# Reshaping a minibinder against a Roseobacteraceae pyrophosphohydrolase

The target, a nucleoside triphosphate pyrophosphohydrolase from Roseobacteraceae: MTTTYEEFSGAKIALIEGTRVVTYLRDNKPEIPFPGLWDLAGGGQENSETPEQCALRETKEEFGLDIDASRVVWRERCQAFTDTTKHSYFLVAHITPTEIATICFGDEGQYWQMMEIEAFLSHPKAIPQLQERLARFLSSQNC

The starting design, a 71-residue minibinder: QPSASLAELWEQADAFGEFNGLSRDDPRTRPEFRAEARRSFQARLFVLELRGLDADYQAVLREALAELRAQ

Computed backbone of the complex, before any changes:
């Protein structure tokens, strides 16, 4: 039997070019989590997706980027923020300036930008768990 | 880059609570509200300490965490 799949709440991905990361500003409305905070690409698991398939599907939907799963260089299993009995994934991939030029932002969120990583990490209005996860990745790279 | 205020941190915690049905004023949900707020403030403080950034913001976060211990 080879048919079981992992259930997880969602996957987020830091899409990094040089010193910058793809971010977007969430809608500022009370019926969603983290209203008005800076966020990374990703979202909830659909169907039987792997963490990579989930994050990259969301990346295509939110930013119009087609990134192959082989581009993912980091995978961290994390405790989900809203339900401590569930887990989520944090991923990292590197993108190019040419790919950035093709970004076509969808209609979820206010707007997007390439943000300096240090600005994201210290931003008082970025999602704190993502700041922590990105900081852990960067620390693991011995820089 | 503007420093966060204590009021801003609590506004974010309240917004997260509202979405999840958690209130710092409701005895039934206050423990979970406080746990989530603490996790959020600790995550931010961890990053700033690790990167050696923004001592004023670190102090605001420590004050917010102290308020959670006192309540």
């Amino acid at each position: 039997m080879t048919t079981t799949y992992e259930e997880f709440s969602g996957a987020k991905i830091a899409l990094i070019e040089g010193t910058r990361v793809v971010t977007y500003l969430r809608d500022n409305k009370p019926e969603i989590p983290f209203p008005g905070l800076w966020d990374l690409a990703g979202g909830g698991q659909e169907n039987s997706e792997t963490p990579e398939q989930c994050a990259l599907r969301e990346t295509k939907e939110e930013f119009g980027l087609d990134i192959d799963a082989s581009r993912v260089v980091w995978r961290e299993r994390c405790q989900a923020f809203t339900d401590t009995t569930k887990h989520s994934y944090f991923l990292v991939a590197h993108i190019t300036p040419t790919e950035i030029a093709t970004i076509c932002f969808g209609d979820e969120g206010q707007y997007w930008q390439m943000m300096e990583i240090e600005a994201f990490l210290s931003h008082p209005k970025a999602i704190p768990q993502l700041q922590e996860r990105l900081a852990r990745f960067l620390s693991s790279q011995n820089c | 880059q503007p420093s966060a205020s204590l009021a801003e941190l609590w506004e974010q915690a309240d917004a997260f609570g509202e979405f999840n049905g958690l209130s710092r004023d409701d005895p039934r949900t206050r423990p979970e509200f406080r746990a989530e707020a603490r996790r959020s403030f600790q995550a931010r403080l961890f990053v700033l300490e690790l990167r050696g950034l923004d001592a004023d913001y670190q102090a605001v976060l420590r004050e917010a965490l102290a308020e959670l211990r006192a309540q």

The site centered on the target's helical residues E118, L121 and S122, the loop around P124, and a second helical stretch from P128 to R136. In the starting model, the binder's second helix lay across this surface, while its first helix reached toward the target's loop at P33, F34 and P35.

None of these binders was made or assayed, so every structure and binding effect here is a prediction. A script chose the mutations, and each variant was built on and compared with the baseline, the best design up to that point.

## The N-terminus and the two contact helices

The first variant combined Q1→H and A15→L. The binder's Q1 had hydrogen-bonded to the target's S122, and A15 had rested against the target's P35. In the model, the pair appeared to impair binding severely. No reliable pose emerged, so neither the new contacts nor the share of each mutation could be judged.

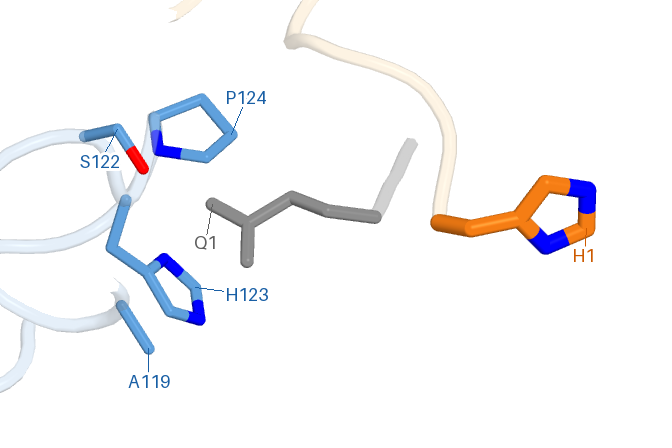
Q1→H laid onto the earlier pose near the target's S122, H123 and P124, with the old side chain gray, the new one orange and target residues blue. Only one of the repeated predictions is pictured each time, with dashes for its possible hydrogen bonds; the text goes by what most predictions agree on, which may be fewer bonds.

R51→Q changed a second-helix arginine that formed a salt bridge with the target's E118 and leaned on L121. Predicted engagement of the target waned. Glutamine still reached L121, but the salt bridge was gone, as was binder F46's contact with the target's R136. Losing the charge pair probably cost more than a new contact between binder L53 and E118 returned.

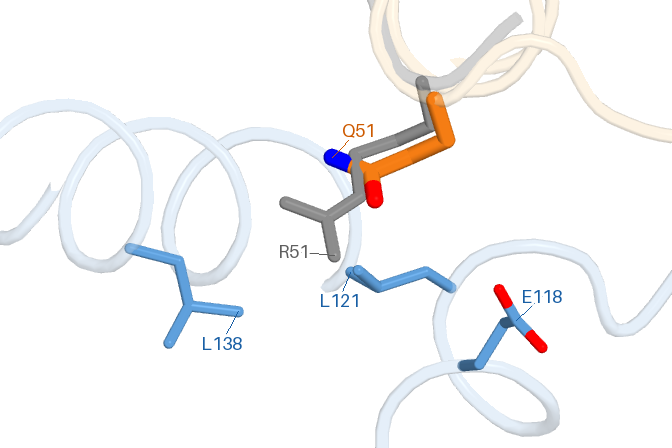
R51→Q with the target's E118, L121 and L138.

Q12→L replaced a first-helix glutamine that touched the target's L37 and hydrogen-bonded to the backbone of P124. This variant performed far worse than the baseline in the prediction. Leucine only grazed those residues, and the binder's F16 and F46 lost contact with the target's T82 and R136, respectively. The position seemed to need a polar group that could pair with exposed backbone, which leucine lacks.

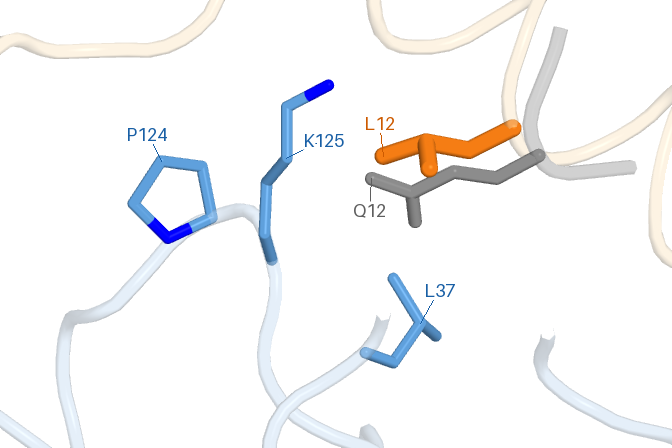
Q12→L beside the target's L37, P124 and K125.

Next came P2→I with F46→K. The binder's P2 had merely brushed the target's P124, while F46 lay against the target's E132 and R136. The variant's modeled grip was much looser than before. It took a different pose, with I2 making a backbone hydrogen bond to the target's S122 and K46 resting on S139. Trading an aromatic ring for a positive charge near R136 may have hurt, but neither mutation was tried alone.

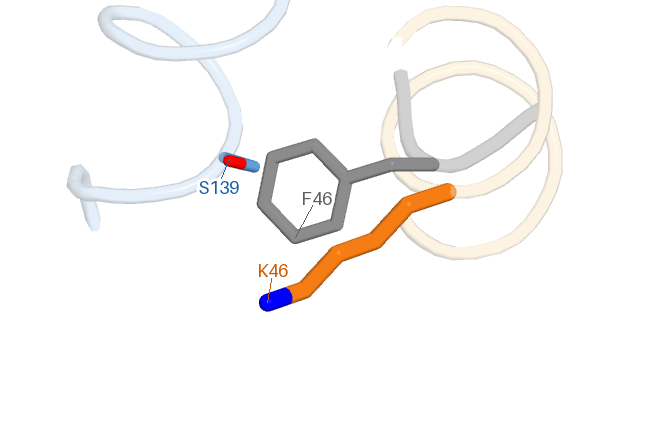
F46→K near the target's S139, with the old binder laid onto the new pose.

## Along the second helix and the loop beyond it

E32→R reversed the charge of a second-helix residue that had no consistent contact with the target. The mutation appeared to enhance binding in the model, and the variant became the baseline. Arginine found no stable partner either, and the contact that did appear was far away, between binder P2 and the target's H123. A longer-range electrostatic effect is possible, but the contacts did not explain the gain.

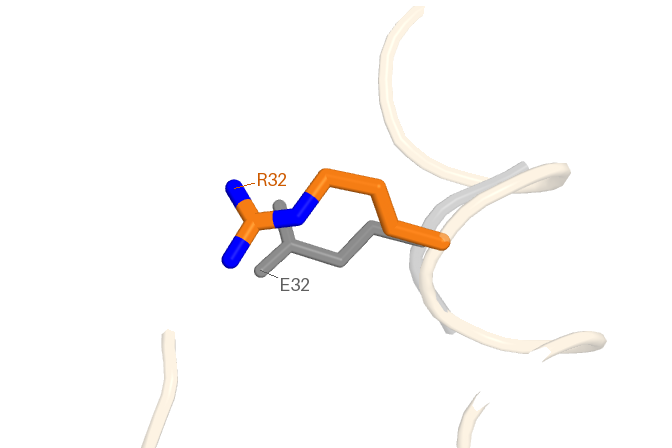
E32→R, with no target residue close enough to be drawn.

L48→F was paired with D54→S. The binder's L48 had sat against the target's S122, while D54, in the loop after the second helix, had no lasting partner. Predicted engagement intensified greatly, and both mutations were carried forward. F48 spread across the target's E118, L121 and S122, and S54 made a backbone hydrogen bond with E118. The larger ring plausibly covered this patch better, while serine removed a negative charge near a glutamate, though the credit could not be divided.

The pose also shifted. The binder's A4 gained a backbone-to-backbone hydrogen bond with the target's S122, E8 moved from the target's K125 to P124, and Q12 left the target's L37 and bonded to the backbone of H123. Binder P2 lost its recent contact with H123.

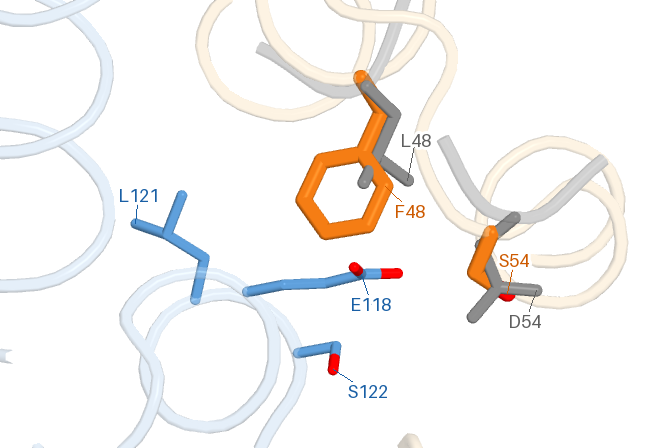
L48→F and D54→S with the target's E118, L121 and S122, the old binder laid onto the new pose.

A4→L and R51→F followed. Besides its backbone bond, the binder's A4 touched the target's P124, and R51 now lay on the target's L138 and hydrogen-bonded to its backbone. The variant was predicted to perform far worse than the baseline. L4 kept P124 and F51 touched the target's L138 and N142, but both hydrogen bonds disappeared. Either loss could have mattered.

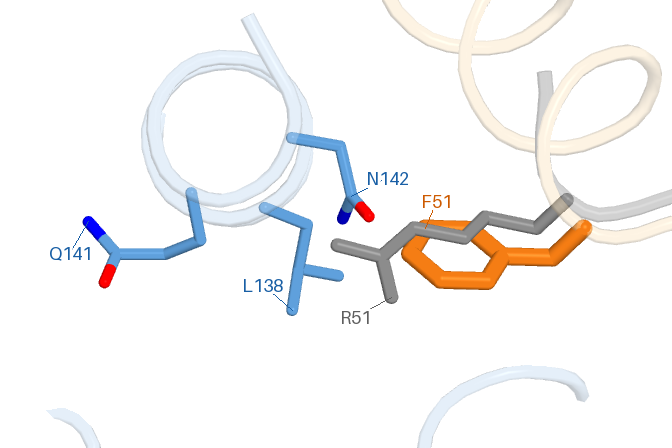
R51→F with the target's L138, Q141 and N142.

S40→H and L53→M altered binder residues that rested on the target's E132 and E118, respectively. The computed grip was far looser than before. H40 touched the target's P128 instead of E132, and binder R39 lost its packing against E132 too. M53 extended over the target's E118, L121 and S122, and binder Q12 gained a bond to P124's backbone. Histidine may have been too bulky for its slot, although methionine could have contributed.

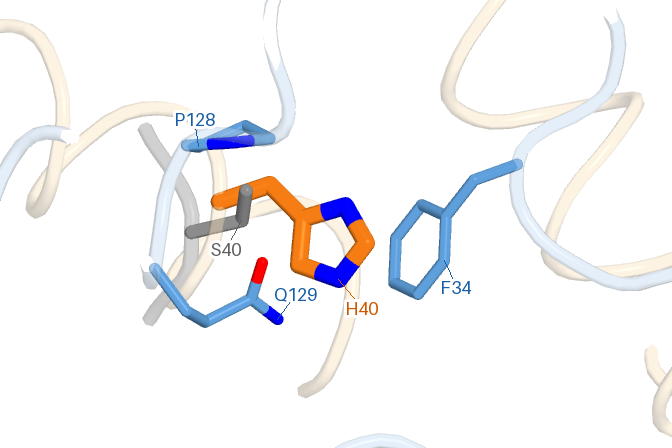
S40→H near the target's F34, P128 and Q129, with the old binder laid onto the new pose.

## Around the target's P124, F34 and E118

A4→L was then modeled alone, replacing the alanine that touched the target's P124 and bonded to the backbone of S122. It appeared to impair binding severely. Leucine stayed on P124, but the backbone bond vanished, along with binder E8's contact with P124. A larger side chain probably kept the two backbones apart. This mutation could account for the earlier drop with R51→F, leaving that substitution's own effect unknown.

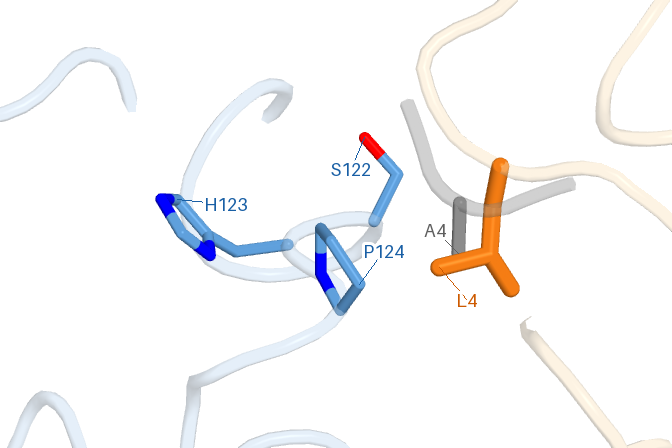
A4→L beside the target's S122, H123 and P124.

F19→N came with S40→Q. The binder's F19 had covered the target's P33 and F34, and S40 had lain against E132. Predicted engagement waned sharply. N19 hardly reached F34, and Q40, like the histidine before it, met the target's P128 instead of E132. Both the loss of a ring on a nonpolar patch and extra bulk at position 40 were plausible causes.

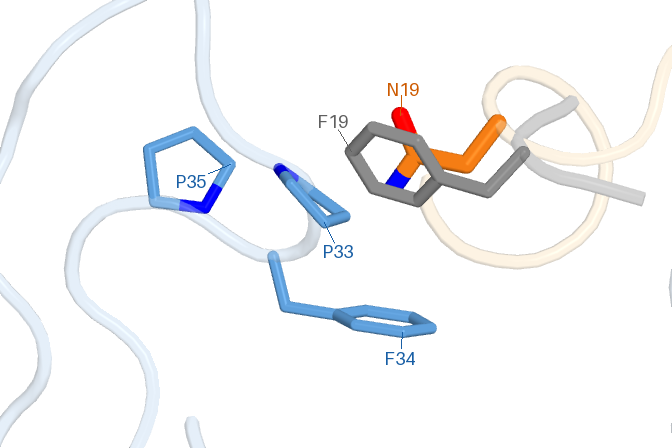
F19→N with the target's P33, F34 and P35.

L53→K put a positive charge on a binder loop residue that touched the target's E118. In the prediction, the variant performed worse than the baseline. Lysine still lay against E118 but formed no salt bridge. Meanwhile, binder R51 lost its hydrogen bond to the target's L138, and S54 lost its bond to E118. Leucine may have helped hold this loop in a shape that allowed both.

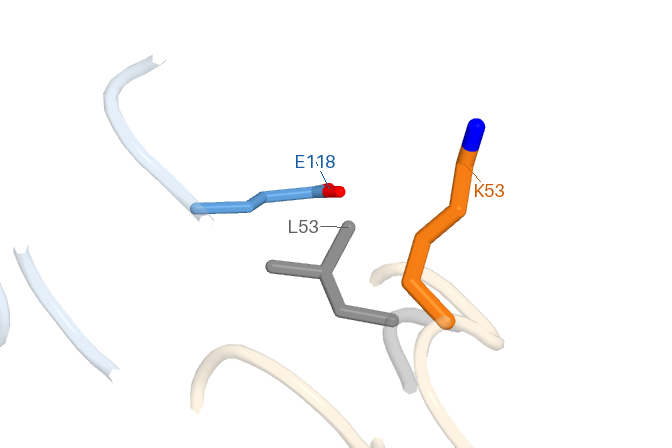
L53→K next to the target's E118.

S3→L was combined with F16→V. The binder's S3 only skimmed the target's S122, whereas F16 nestled among the target's F34, F81, P128 and Q129. The modeled grip was much looser than before. L3 made just glancing contact with S122 and P124, and V16 kept P128 and Q129 but no longer reached either phenylalanine. Losing that aromatic cluster was the likelier cause, though it was not isolated.

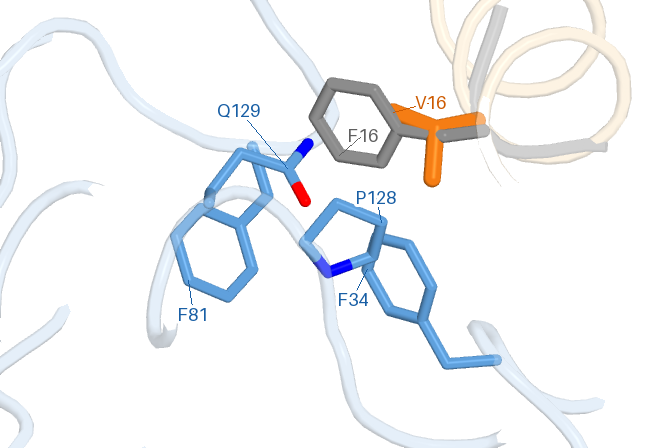
F16→V among the target's F34, F81, P128 and Q129.

## The patch at the target's S122

F48→Y and Y57→F added a hydroxyl to one binder ring and removed it from another. F48 had covered the target's E118, L121 and S122, and Y57, on the third helix, had touched S122. The pair appeared to impair binding in the model. Y48 hydrogen-bonded to E118's backbone but lost S122, F57 stayed on S122, and binder R44 gained a bond to L121's backbone. The added bonds may not have repaid the altered packing, but the contacts gave no clear explanation.

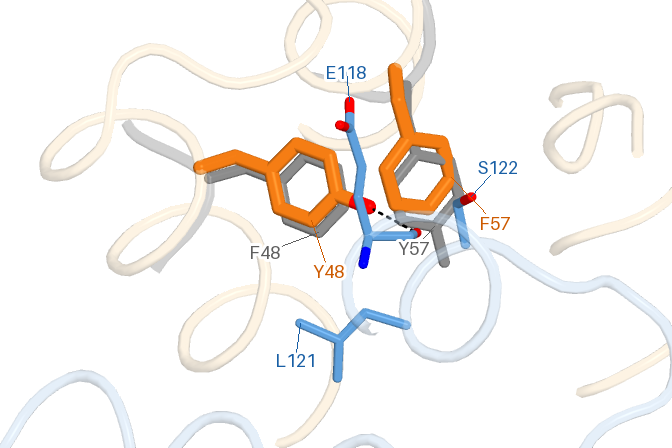
F48→Y and Y57→F with the target's E118, L121 and S122.

R32→N and Y57→Q replaced a binder arginine that now just brushed the target's F81 and T84, and the tyrosine on the target's S122. Predicted engagement fell steeply, and the model could not place the variant with confidence. The pair removed both the charge introduced earlier and an interface ring, and either might have been responsible.

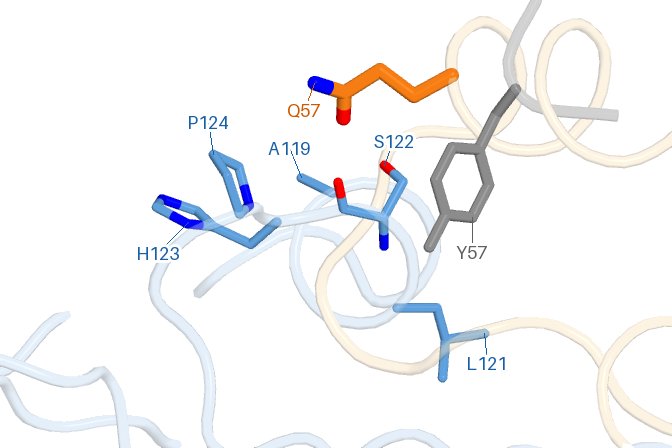
Y57→Q laid onto the earlier pose near the target's L121, S122, H123 and P124.

## The second helix against the target's S139 and E132

L50→A trimmed a binder leucine that made only faint contact with the target's S139. The variant was predicted to perform on par with the baseline, and it was not carried forward. Alanine had no persistent contact with the target, which suggested that the leucine had been contributing little.

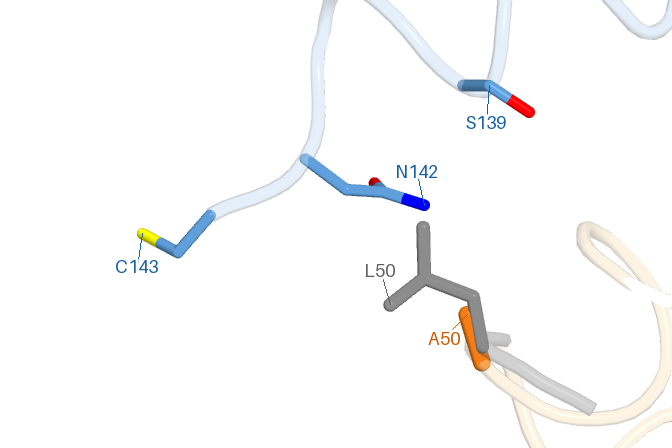
L50→A near the target's S139, N142 and C143.

S40→Y, on its own, replaced the binder serine lying against the target's E132. The computed grip was far looser than before. Tyrosine reached the target's F34 and P128, and the pose shifted. Binder A4 lost its backbone bond to the target's S122, while E8 and Q12 slid back to their earlier target partners, K125 for E8 and L37 and P124 for Q12. The ring seemed to find room only by displacing the binder.

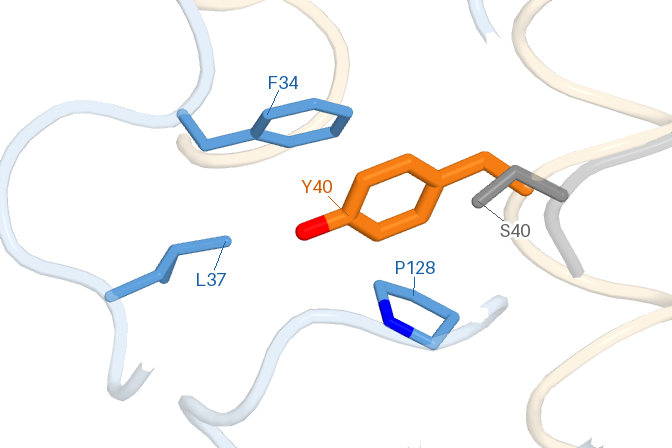
S40→Y with the target's F34, L37 and P128, the old binder laid onto the new pose.

S40→E placed an acid at the same spot against the target's E132. It appeared to impair binding severely in the model, and no dependable pose was found. Repulsion between the glutamates may have added to the damage, but neutral replacements had also accompanied large losses. Greater size was the feature all of them shared.

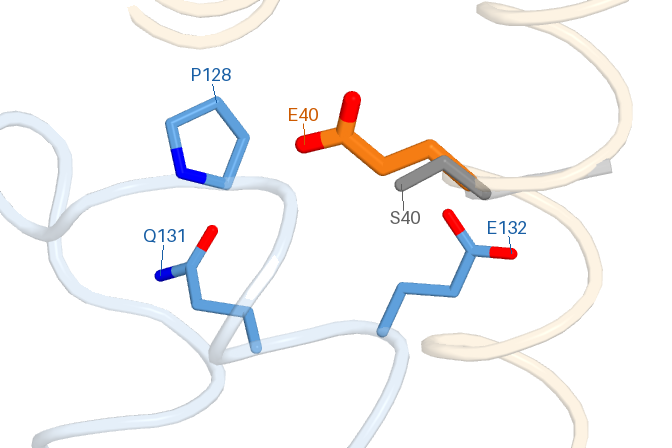
S40→E laid onto the earlier pose near the target's P128, Q131 and E132.

## What this target wants

The best design carried E32→R, L48→F and D54→S. It was predicted to bind far better than the start, with a confidently modeled interface.

Its sequence: QPSASLAELWEQADAFGEFNGLSRDDPRTRPRFRAEARRSFQARLFVFELRGLSADYQAVLREALAELRAQ

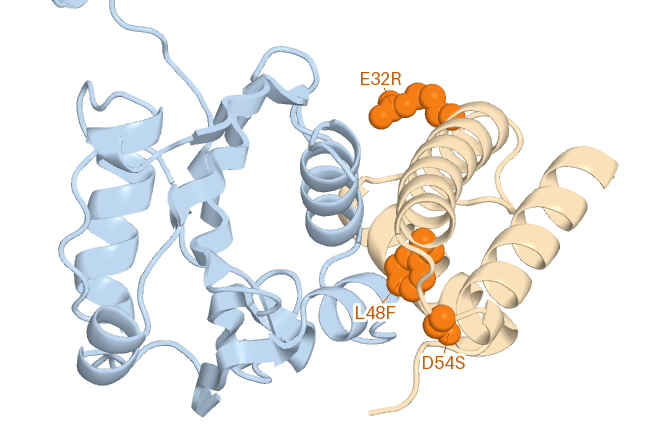
The final complex, with the target pale blue, the binder pale orange and the side chains that differ from the start as orange spheres.

The predictions favored aromatic rings on the target's nonpolar patches: binder F16 against F34, F81 and P128, binder F19 on P33 and F34, and binder F48 across E118, L121 and S122, with Y57 alongside. Those positions were only changed in pairs, so their individual worth remained an inference.

They also favored polar side chains that could reach the target's backbone. Binder Q12 bonded to the backbone of H123 and A126, as well as to Q131, and binder R51 bonded to the backbone of L138. Near the target's E118, the preferred binder loop had leucine at 53 and serine at 54. Arginine was favored over glutamate at binder position 32 for unclear reasons, while position 50 tolerated alanine. Binder R39 paired with the target's E132 and R44 with Q131, though neither was varied.

The clearest things to avoid, by these predictions, were bulk at binder positions 4 and 40, a nonpolar replacement for Q12, and lysine at 53. Small residues at 4 and 40 seemed to let the binder sit close enough for its rings and hydrogen bonds to engage together.